# Fitting a nanobody to a DUF1905 domain

A surface that mixes aromatic rings with charged side chains asks two things of a binder: it must cover the rings closely, and it must compensate any polar groups it takes out of water. The DUF1905 domain-containing protein of an Actinomycetes bacterium presents such a surface, made of strands and adjoining loops. The binder here is a nanobody. All structures and binding effects below come from computation, not experiment.

Target sequence: MDFSFSGEIWIFAGGGSWYFITLPHDLADEIQARSAGQTRGFGSIRVQAQIGTTTWSTSLFRDKKSASYILPLKKEVRLSQKLKAGQSVKVKFSLTEL

Starting nanobody: EVKLVESGGGLVQPGGSLRLSCAASGSILDYLLLGWYRQTPGKQRDLVADILFGDQIDYGDSVKGRFTISRDNTKNTVYLQMNSLKPEDTAVYYCYGFSDRSDDYWGQGTQVTVSS

Predicted starting complex, target first:
């Protein structure tokens, strides 16, 4: 895995409960710089993520409110690693596509 | 189970307008992000427009001010209104969604051709 960080799990309670971790700004800047070779936009960035022994495919999304990327935590990963809102966790990930 | 279906593509003259539609199966409220990408042969898919959390809208630089993304929750549909079309807007336009189960989905694409 190319990248690693620790972050606090938070909930967005829109139409459903969504769980996220926000990337630190220095890492978000590095990720944005690596994607800047795509001159036409910011779309989602595909990643393979890992928490503990659990690996899954997902995407990073640019979040204007935090000026960073957010990483969603799907339900099966949360159940497997017993993740809860407010918990700080170490996340590893690699970019899998441009 | 999850399906995104685009419609509204076609041939249009420069300066013209088209409206693309993307019908989503299931509830549109289950999508974290819905949007449009486009692709020309030999290039990567480029962001055209998306809506994050239902309220954070972003546009590709080349379409700002000409294109408008919107959604209709009652019809489970996302729209792309394309005005002042240029030959460089010629591409296959794909609907894209990311569901609440952390899955991404692509439509099959609809061709837009801007030519005299």
């Amino acid at each position: 895995m190319d990248f690693s960080f620790s972050g606090e799990i938070w909930i967005f309670a829109g139409g459903g409960s969504w769980y996220f971790i926000t990337l630190p700004h220095d890492l978000a800047d590095e990720i944005q710089a690596r994607s800047a070779g795509q001159t036409r936009g910011f779309g989602s960035i595909r990643v393979q993520a890992q928490i503990g022994t659990t690996t899954w495919s997902t995407s990073l999304f640019r979040d204007k409110k935090s000026a960073s990327y957010i990483l969603p935590l799907k339900k099966e990963v949360r159940l497997s690693q017993k993740l809860k809102a407010g918990q700080s966790v170490k996340v590893k990930f690699s970019l899998t596509e441009l | 189970e999850v399906k995104l279906v685009e419609s509204g593509g076609g041939l249009v003259q420069p300066g013209g307008s088209l409206r693309l539609s993307c019908a989503a199966s299931g509830s549109i409220l289950d999508y974290l992000l819905l949007g449009w990408y486009r692709q020309t042969p030999g290039k990567q898919r480029d962001l055209v427009a998306d809506i994050l959390f239902g309220d954070q809208i972003d546009y590709g630089d080349s379409v700002k001010g000409r294109f408008t993304i919107s959604r209709d929750n009652t019809k489970n549909t996302v729209y792309l209104q394309m005005n002042s079309l240029k030959p460089e807007d010629t591409a296959v336009y794909y609907c894209y969604g990311f569901s609440d189960r952390s899955d991404d989905y692509w439509g099959q694409g609809t061709q837009v051709t801007v030519s005299s």

Numbering runs sequentially along each chain, without an antibody scheme. At the start, binder L32, L33, L52, F53 and F98 cover a hydrophobic patch formed by target F12, W18, F20, F61, I70 and P72. Binder Q56 and I57 hydrogen-bond to the target loop around K64, and binder D104 pairs with target R46. Each design mutates the running best, initially this nanobody.

## D100->S

Introduced into this binder, D100->S has no appreciable effect on predicted binding. In CDR3, serine rests against target W18 as aspartate does, suggesting that this contact needs no charge. The running best is unchanged.

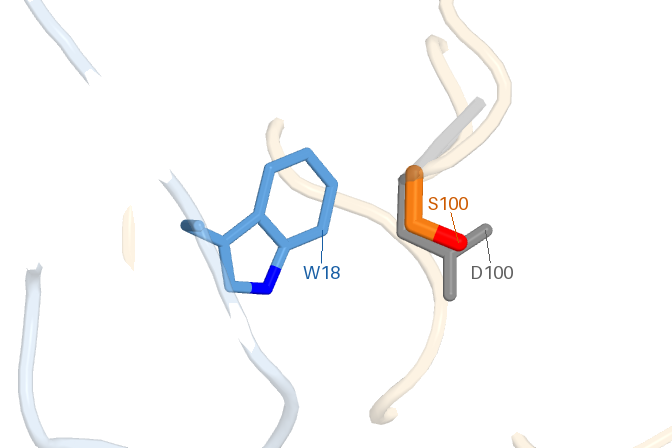
D100->S beside target W18, with the old side chain gray, the new one orange and target residues blue. Throughout, dashed lines are the polar contacts of just the one model drawn; only those that persist from model to model count as bonds in the text.

## D58->N

Think of D58->N as a neutral mutation for predicted binding. The CDR2 aspartate lies against target K64 without a salt bridge, and asparagine only grazes it. The charge seems to contribute little, and the starting nanobody stays.

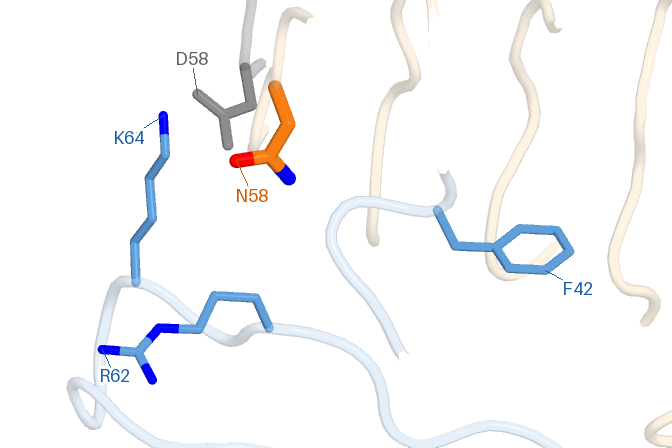
D58->N with target F42, R62 and K64.

## L32->R, F98->Y and R101->Y

Predicted binding by this variant falls far behind the running best, and no reliable complex emerges. Binder L32 in CDR1 normally meets target W18, F20 and F61, while F98 in CDR3 meets S59, F61 and P72. Binder R101 only brushes target K74. Burying a charge or hydroxyl among those rings could be costly, but no single mutation can be blamed. All are discarded.

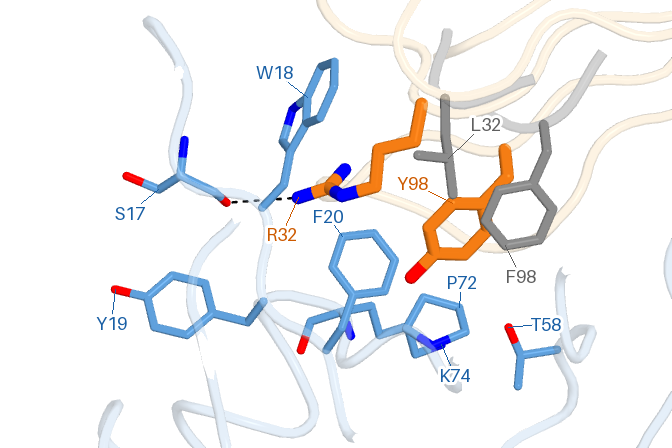
F98->Y and L32->R with target residues including W18, F20 and P72.

## D100->W

The modelled interaction is essentially unaffected by D100->W. Tryptophan contacts target W18, and binder D55 gains a salt bridge to target K65, yet nothing is gained overall. Since aspartate, serine and tryptophan fare alike, position 100 appears permissive. D100 stays.

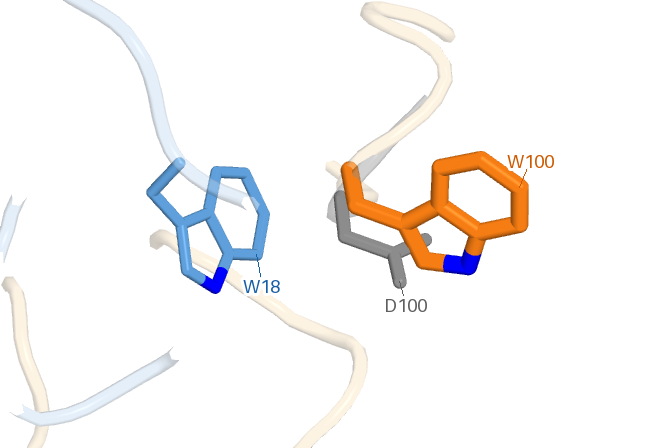
D100->W beside target W18.

## D58->N, S102->D and D104->E

Should these mutations be adopted, the target is predicted to be held more tightly. Binder S102 simply lies against target K74, whereas D102 keeps that contact and hydrogen-bonds to target W56 and T58. Binder E104 preserves the salt bridge to target R46, and N58 again skims K64.

Because D58->N is neutral alone, the gain probably comes from CDR3. The new hydrogen bonds are a plausible source, though the two mutations there are not separated. This design becomes the running best.

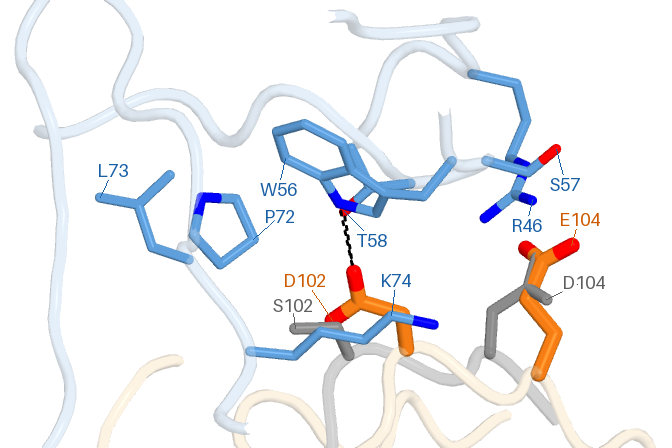
S102->D and D104->E with target residues including R46, W56, T58 and K74.

## Q56->E, D102->E and E104->S

In this variant, the predicted interaction is greatly weakened, with no dependable binding arrangement. Binder Q56 in CDR2 normally hydrogen-bonds to target D63 and the K64 backbone, so glutamate would bring acid toward acid. Lengthening binder D102 may disturb its bonds to target W56 and T58, and serine cannot replace the salt bridge from binder E104 to R46. Any of these could contribute, and none is kept.

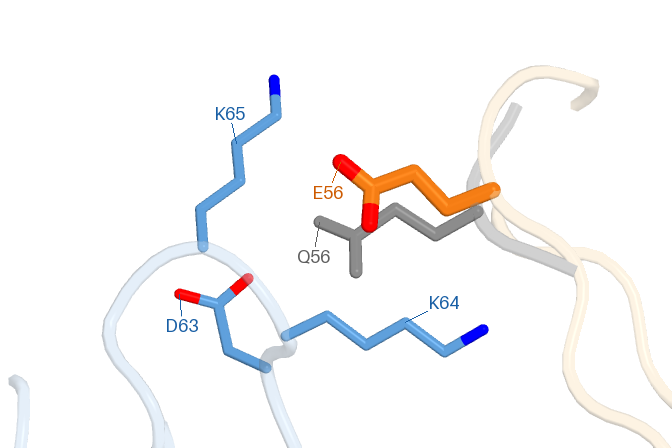
Q56->E, laid onto the earlier design's pose, with target D63, K64 and K65.

## Y31->F, L52->Y and D55->Y

Introduced together, these mutations impair predicted binding. Binder position 31 stays at the fringe of target W18. In CDR2, Y52 keeps leucine's contact with target F61 and adds I70 and a hydrogen bond to the R62 backbone. Binder Y55 reaches target F12, where aspartate has no steady partner.

However, binder E104 loses its salt bridge to target R46, although D102 gains a backbone hydrogen bond there. The larger rings may shift the fit at the expense of that ion pair. The running best stands.

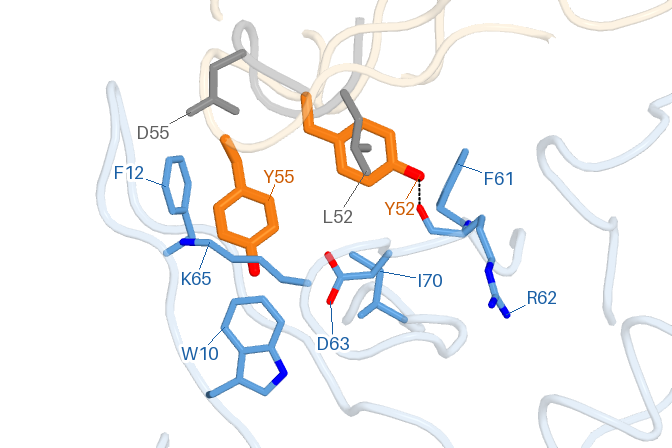
L52->Y and D55->Y with target residues including F12, F61, R62 and I70.

## N58->Q

N58->Q is best regarded as neutral for predicted binding. The longer amide brushes target F42 and G43 as well as K64, apparently too lightly to matter. N58 is retained.

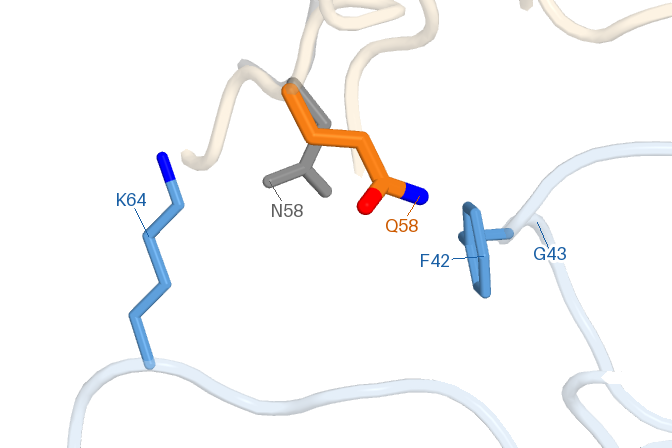
N58->Q with target F42, G43 and K64.

## Q56->D, N58->T and E104->N

Computed binding by this variant trails the running best by a wide margin. Binder D56 gives up glutamine's hydrogen bonds and puts a negative charge near target D63, while T58 remains peripheral to K64. Binder N104 cannot form a salt bridge with target R46. Binder D103 takes over that pairing, but D102 loses its hydrogen bonds to target W56 and T58. Repulsion and lost bonds probably both count, and the design is dropped.

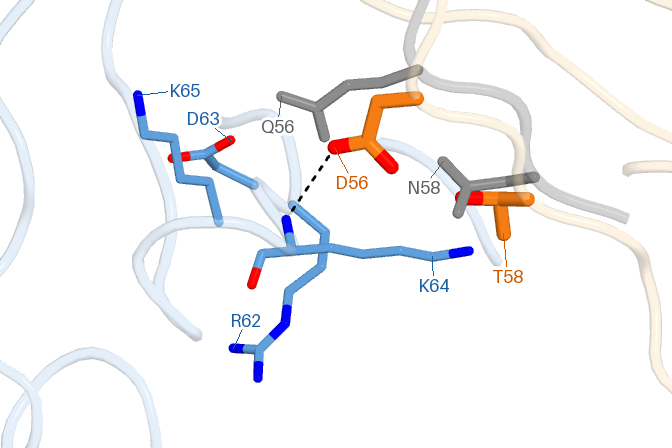
Q56->D and N58->T with target R62, D63, K64 and K65.

## F98->L

The predicted interaction suffers severely with F98->L, and the model finds no convincing complex. Binder F98 spans target S59, F61 and P72. Leucine is also hydrophobic but is smaller and branched, so the site seems to need the ring's broad, flat face. F98 stays.

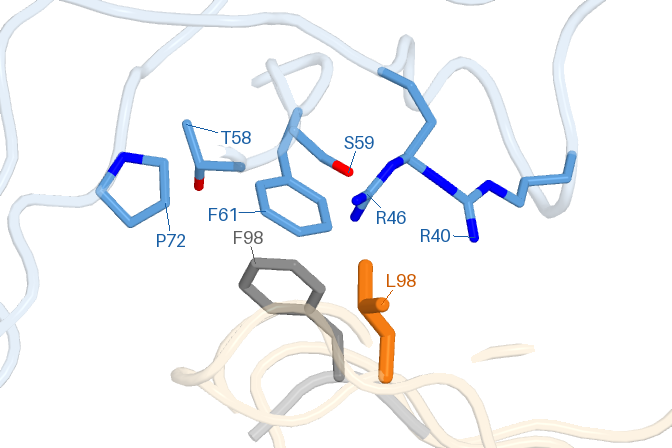
F98->L with target residues including S59, F61 and P72.

## L32->I

With L32->I adopted, the target is expected to be held more tightly. Isoleucine keeps leucine's contacts with target W18, F20 and F61 but leaves P72, while binder F53 newly reaches W18. Moving the branch toward the backbone may let the hydrophobic cluster settle more snugly. This is the new running best.

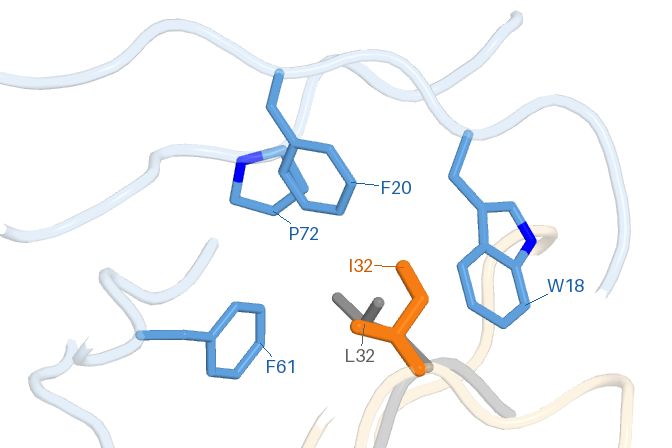
L32->I with target W18, F20, F61 and P72.

## F98->L, D100->G and D103->T

In this variant, the computed interaction is much weaker, and its geometry is unresolved. The mutations remove the binder's ring beside target F61, its side chain at 100 against W18, and the salt bridge D103 makes with R46 in the running best. F98->L is severely damaging alone in the predictions, so it may suffice as an explanation. None carries forward.

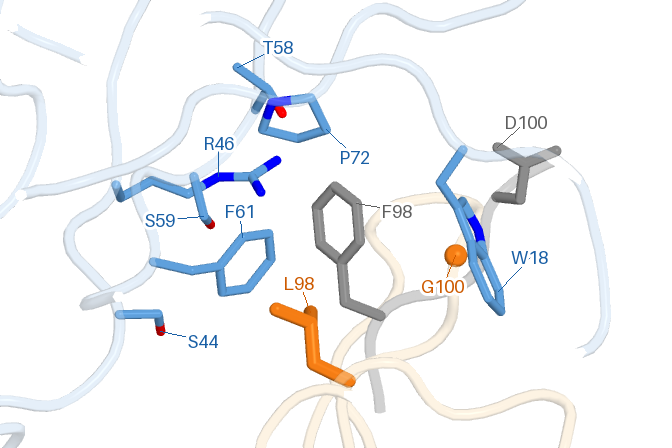
F98->L and D100->G with target residues including W18, S59, F61 and P72.

## Y96->F

Introduced into the running best, Y96->F impairs predicted binding. The tyrosine, at the base of CDR3, lightly touches target S44 and S59, and phenylalanine grazes only S44. The hydroxyl may suit these polar neighbours, but such faint contacts do not establish a cause. Y96 is kept.

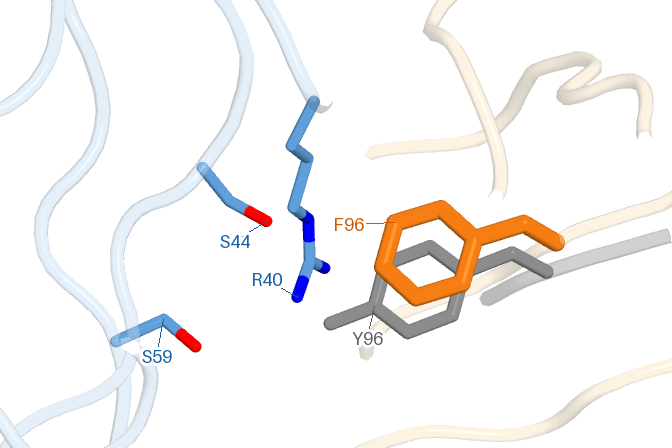
Y96->F with target R40, S44 and S59.

## L52->I, I57->L and D100->Y

Think of this combination as a large downgrade to predicted binding. Binder position 52 leaves target F61 for G43, while L57 keeps the backbone hydrogen bond to K64. Binder Y100 stays against target W18 and adds hydrogen bonds to R78 and the backbones of Y19 and L73.

Established contacts disappear, however: binder F53 with target W18, Q56 with D63, and F98 with P72. The new bonds apparently cannot offset a disturbed central fit, although the responsible mutation is unknown. The design is set aside.

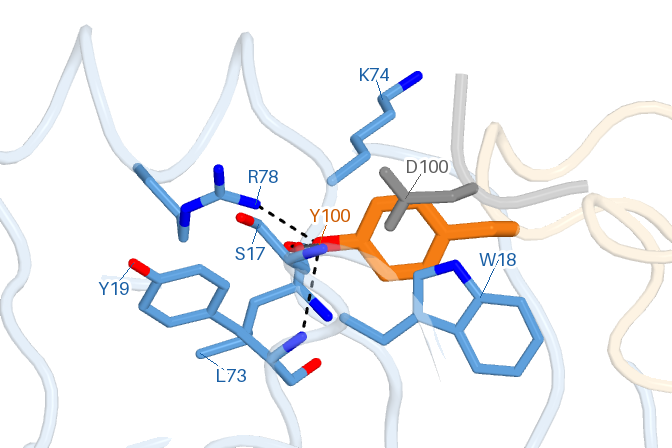
D100->Y with target residues including W18, Y19, L73 and R78.

## L29->R, I32->V and E104->G

Predicted binding by this variant lags far behind the running best. Binder L29 in CDR1 skims target G15 and W18, whereas arginine finds no stable partner. The shorter V32 no longer reaches target F20, and G104 forfeits the salt bridge to R46. Binder F53 also loses target W18, and F98 loses S59. Looser packing and the missing ion pair may share the cost. The running best remains.

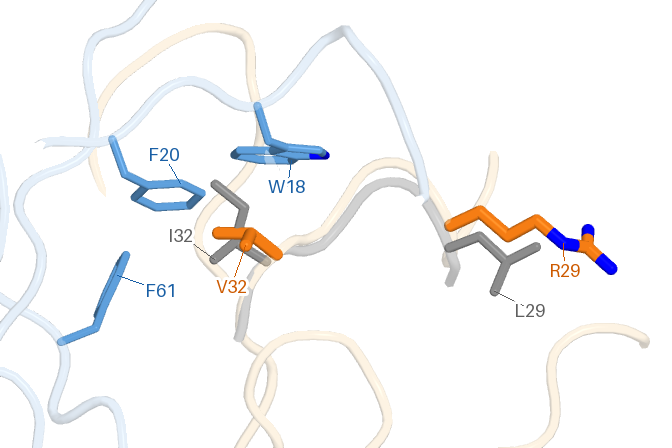
I32->V and L29->R with target W18, F20 and F61.

## G54->D

The modelled interaction benefits from G54->D. The CDR2 glycine makes no steady contact, but aspartate lies against target F12 and forms a salt bridge with K65. It also approaches target D63, a repulsion that the lysine plausibly offsets. Elsewhere, binder I32 replaces F98 against target P72, and framework Q44 meets target T39. This design becomes the running best.

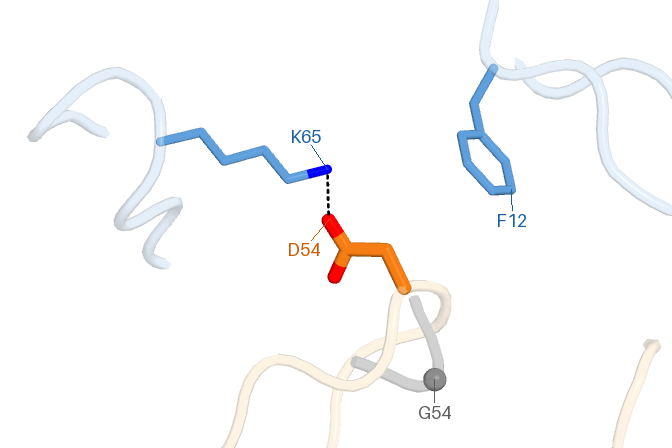
G54->D, with the old binder laid onto the new pose, beside target F12 and K65.

## What the target asks of a binder

The best design overall carries L32->I, G54->D, D58->N, S102->D and D104->E. Its interface is modelled with confidence, and its predicted binding far exceeds that of the starting nanobody.

Final nanobody: EVKLVESGGGLVQPGGSLRLSCAASGSILDYILLGWYRQTPGKQRDLVADILFDDQINYGDSVKGRFTISRDNTKNTVYLQMNSLKPEDTAVYYCYGFSDRDDEYWGQGTQVTVSS

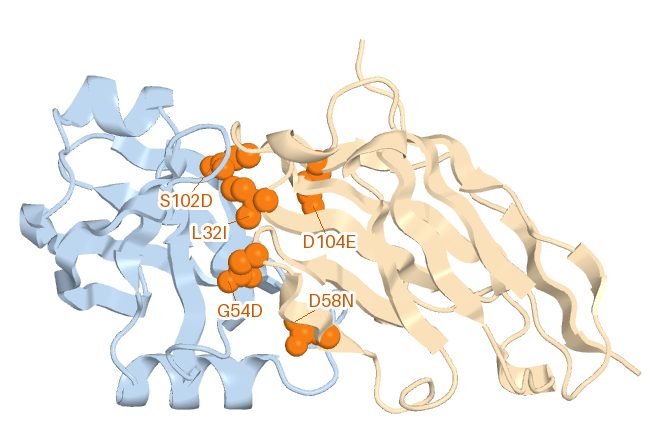
The final complex, with the target pale blue, the binder pale orange and side chains that differ from the start as orange spheres.

The predictions favor a closely fitted hydrophobic centre over target F12, W18, F20 and F61. The clearest preferences on the binder are phenylalanine over leucine at 98 and isoleucine over leucine at 32, with L33, L52 and F53 completing the cluster.

Around that centre, they favor polar groups with specific partners. Binder D54 pairs with target K65, Q56 bonds to D63 and the K64 backbone, and D102 bonds to W56 and T58. An acid at binder 104 meets target R46 and, in the final design, R40 too. Tyrosine is preferred to phenylalanine at binder 96, while 58 and 100 tolerate the single mutations tried.

The predictions argue against losing the ring at 98. Less certainly, since these mutations appear only in combinations, they disfavor an acid at 56, an uncharged residue at 104, arginine or valine at 32, and replacing L52. Added contacts are no guarantee of better predicted binding when established ones are displaced.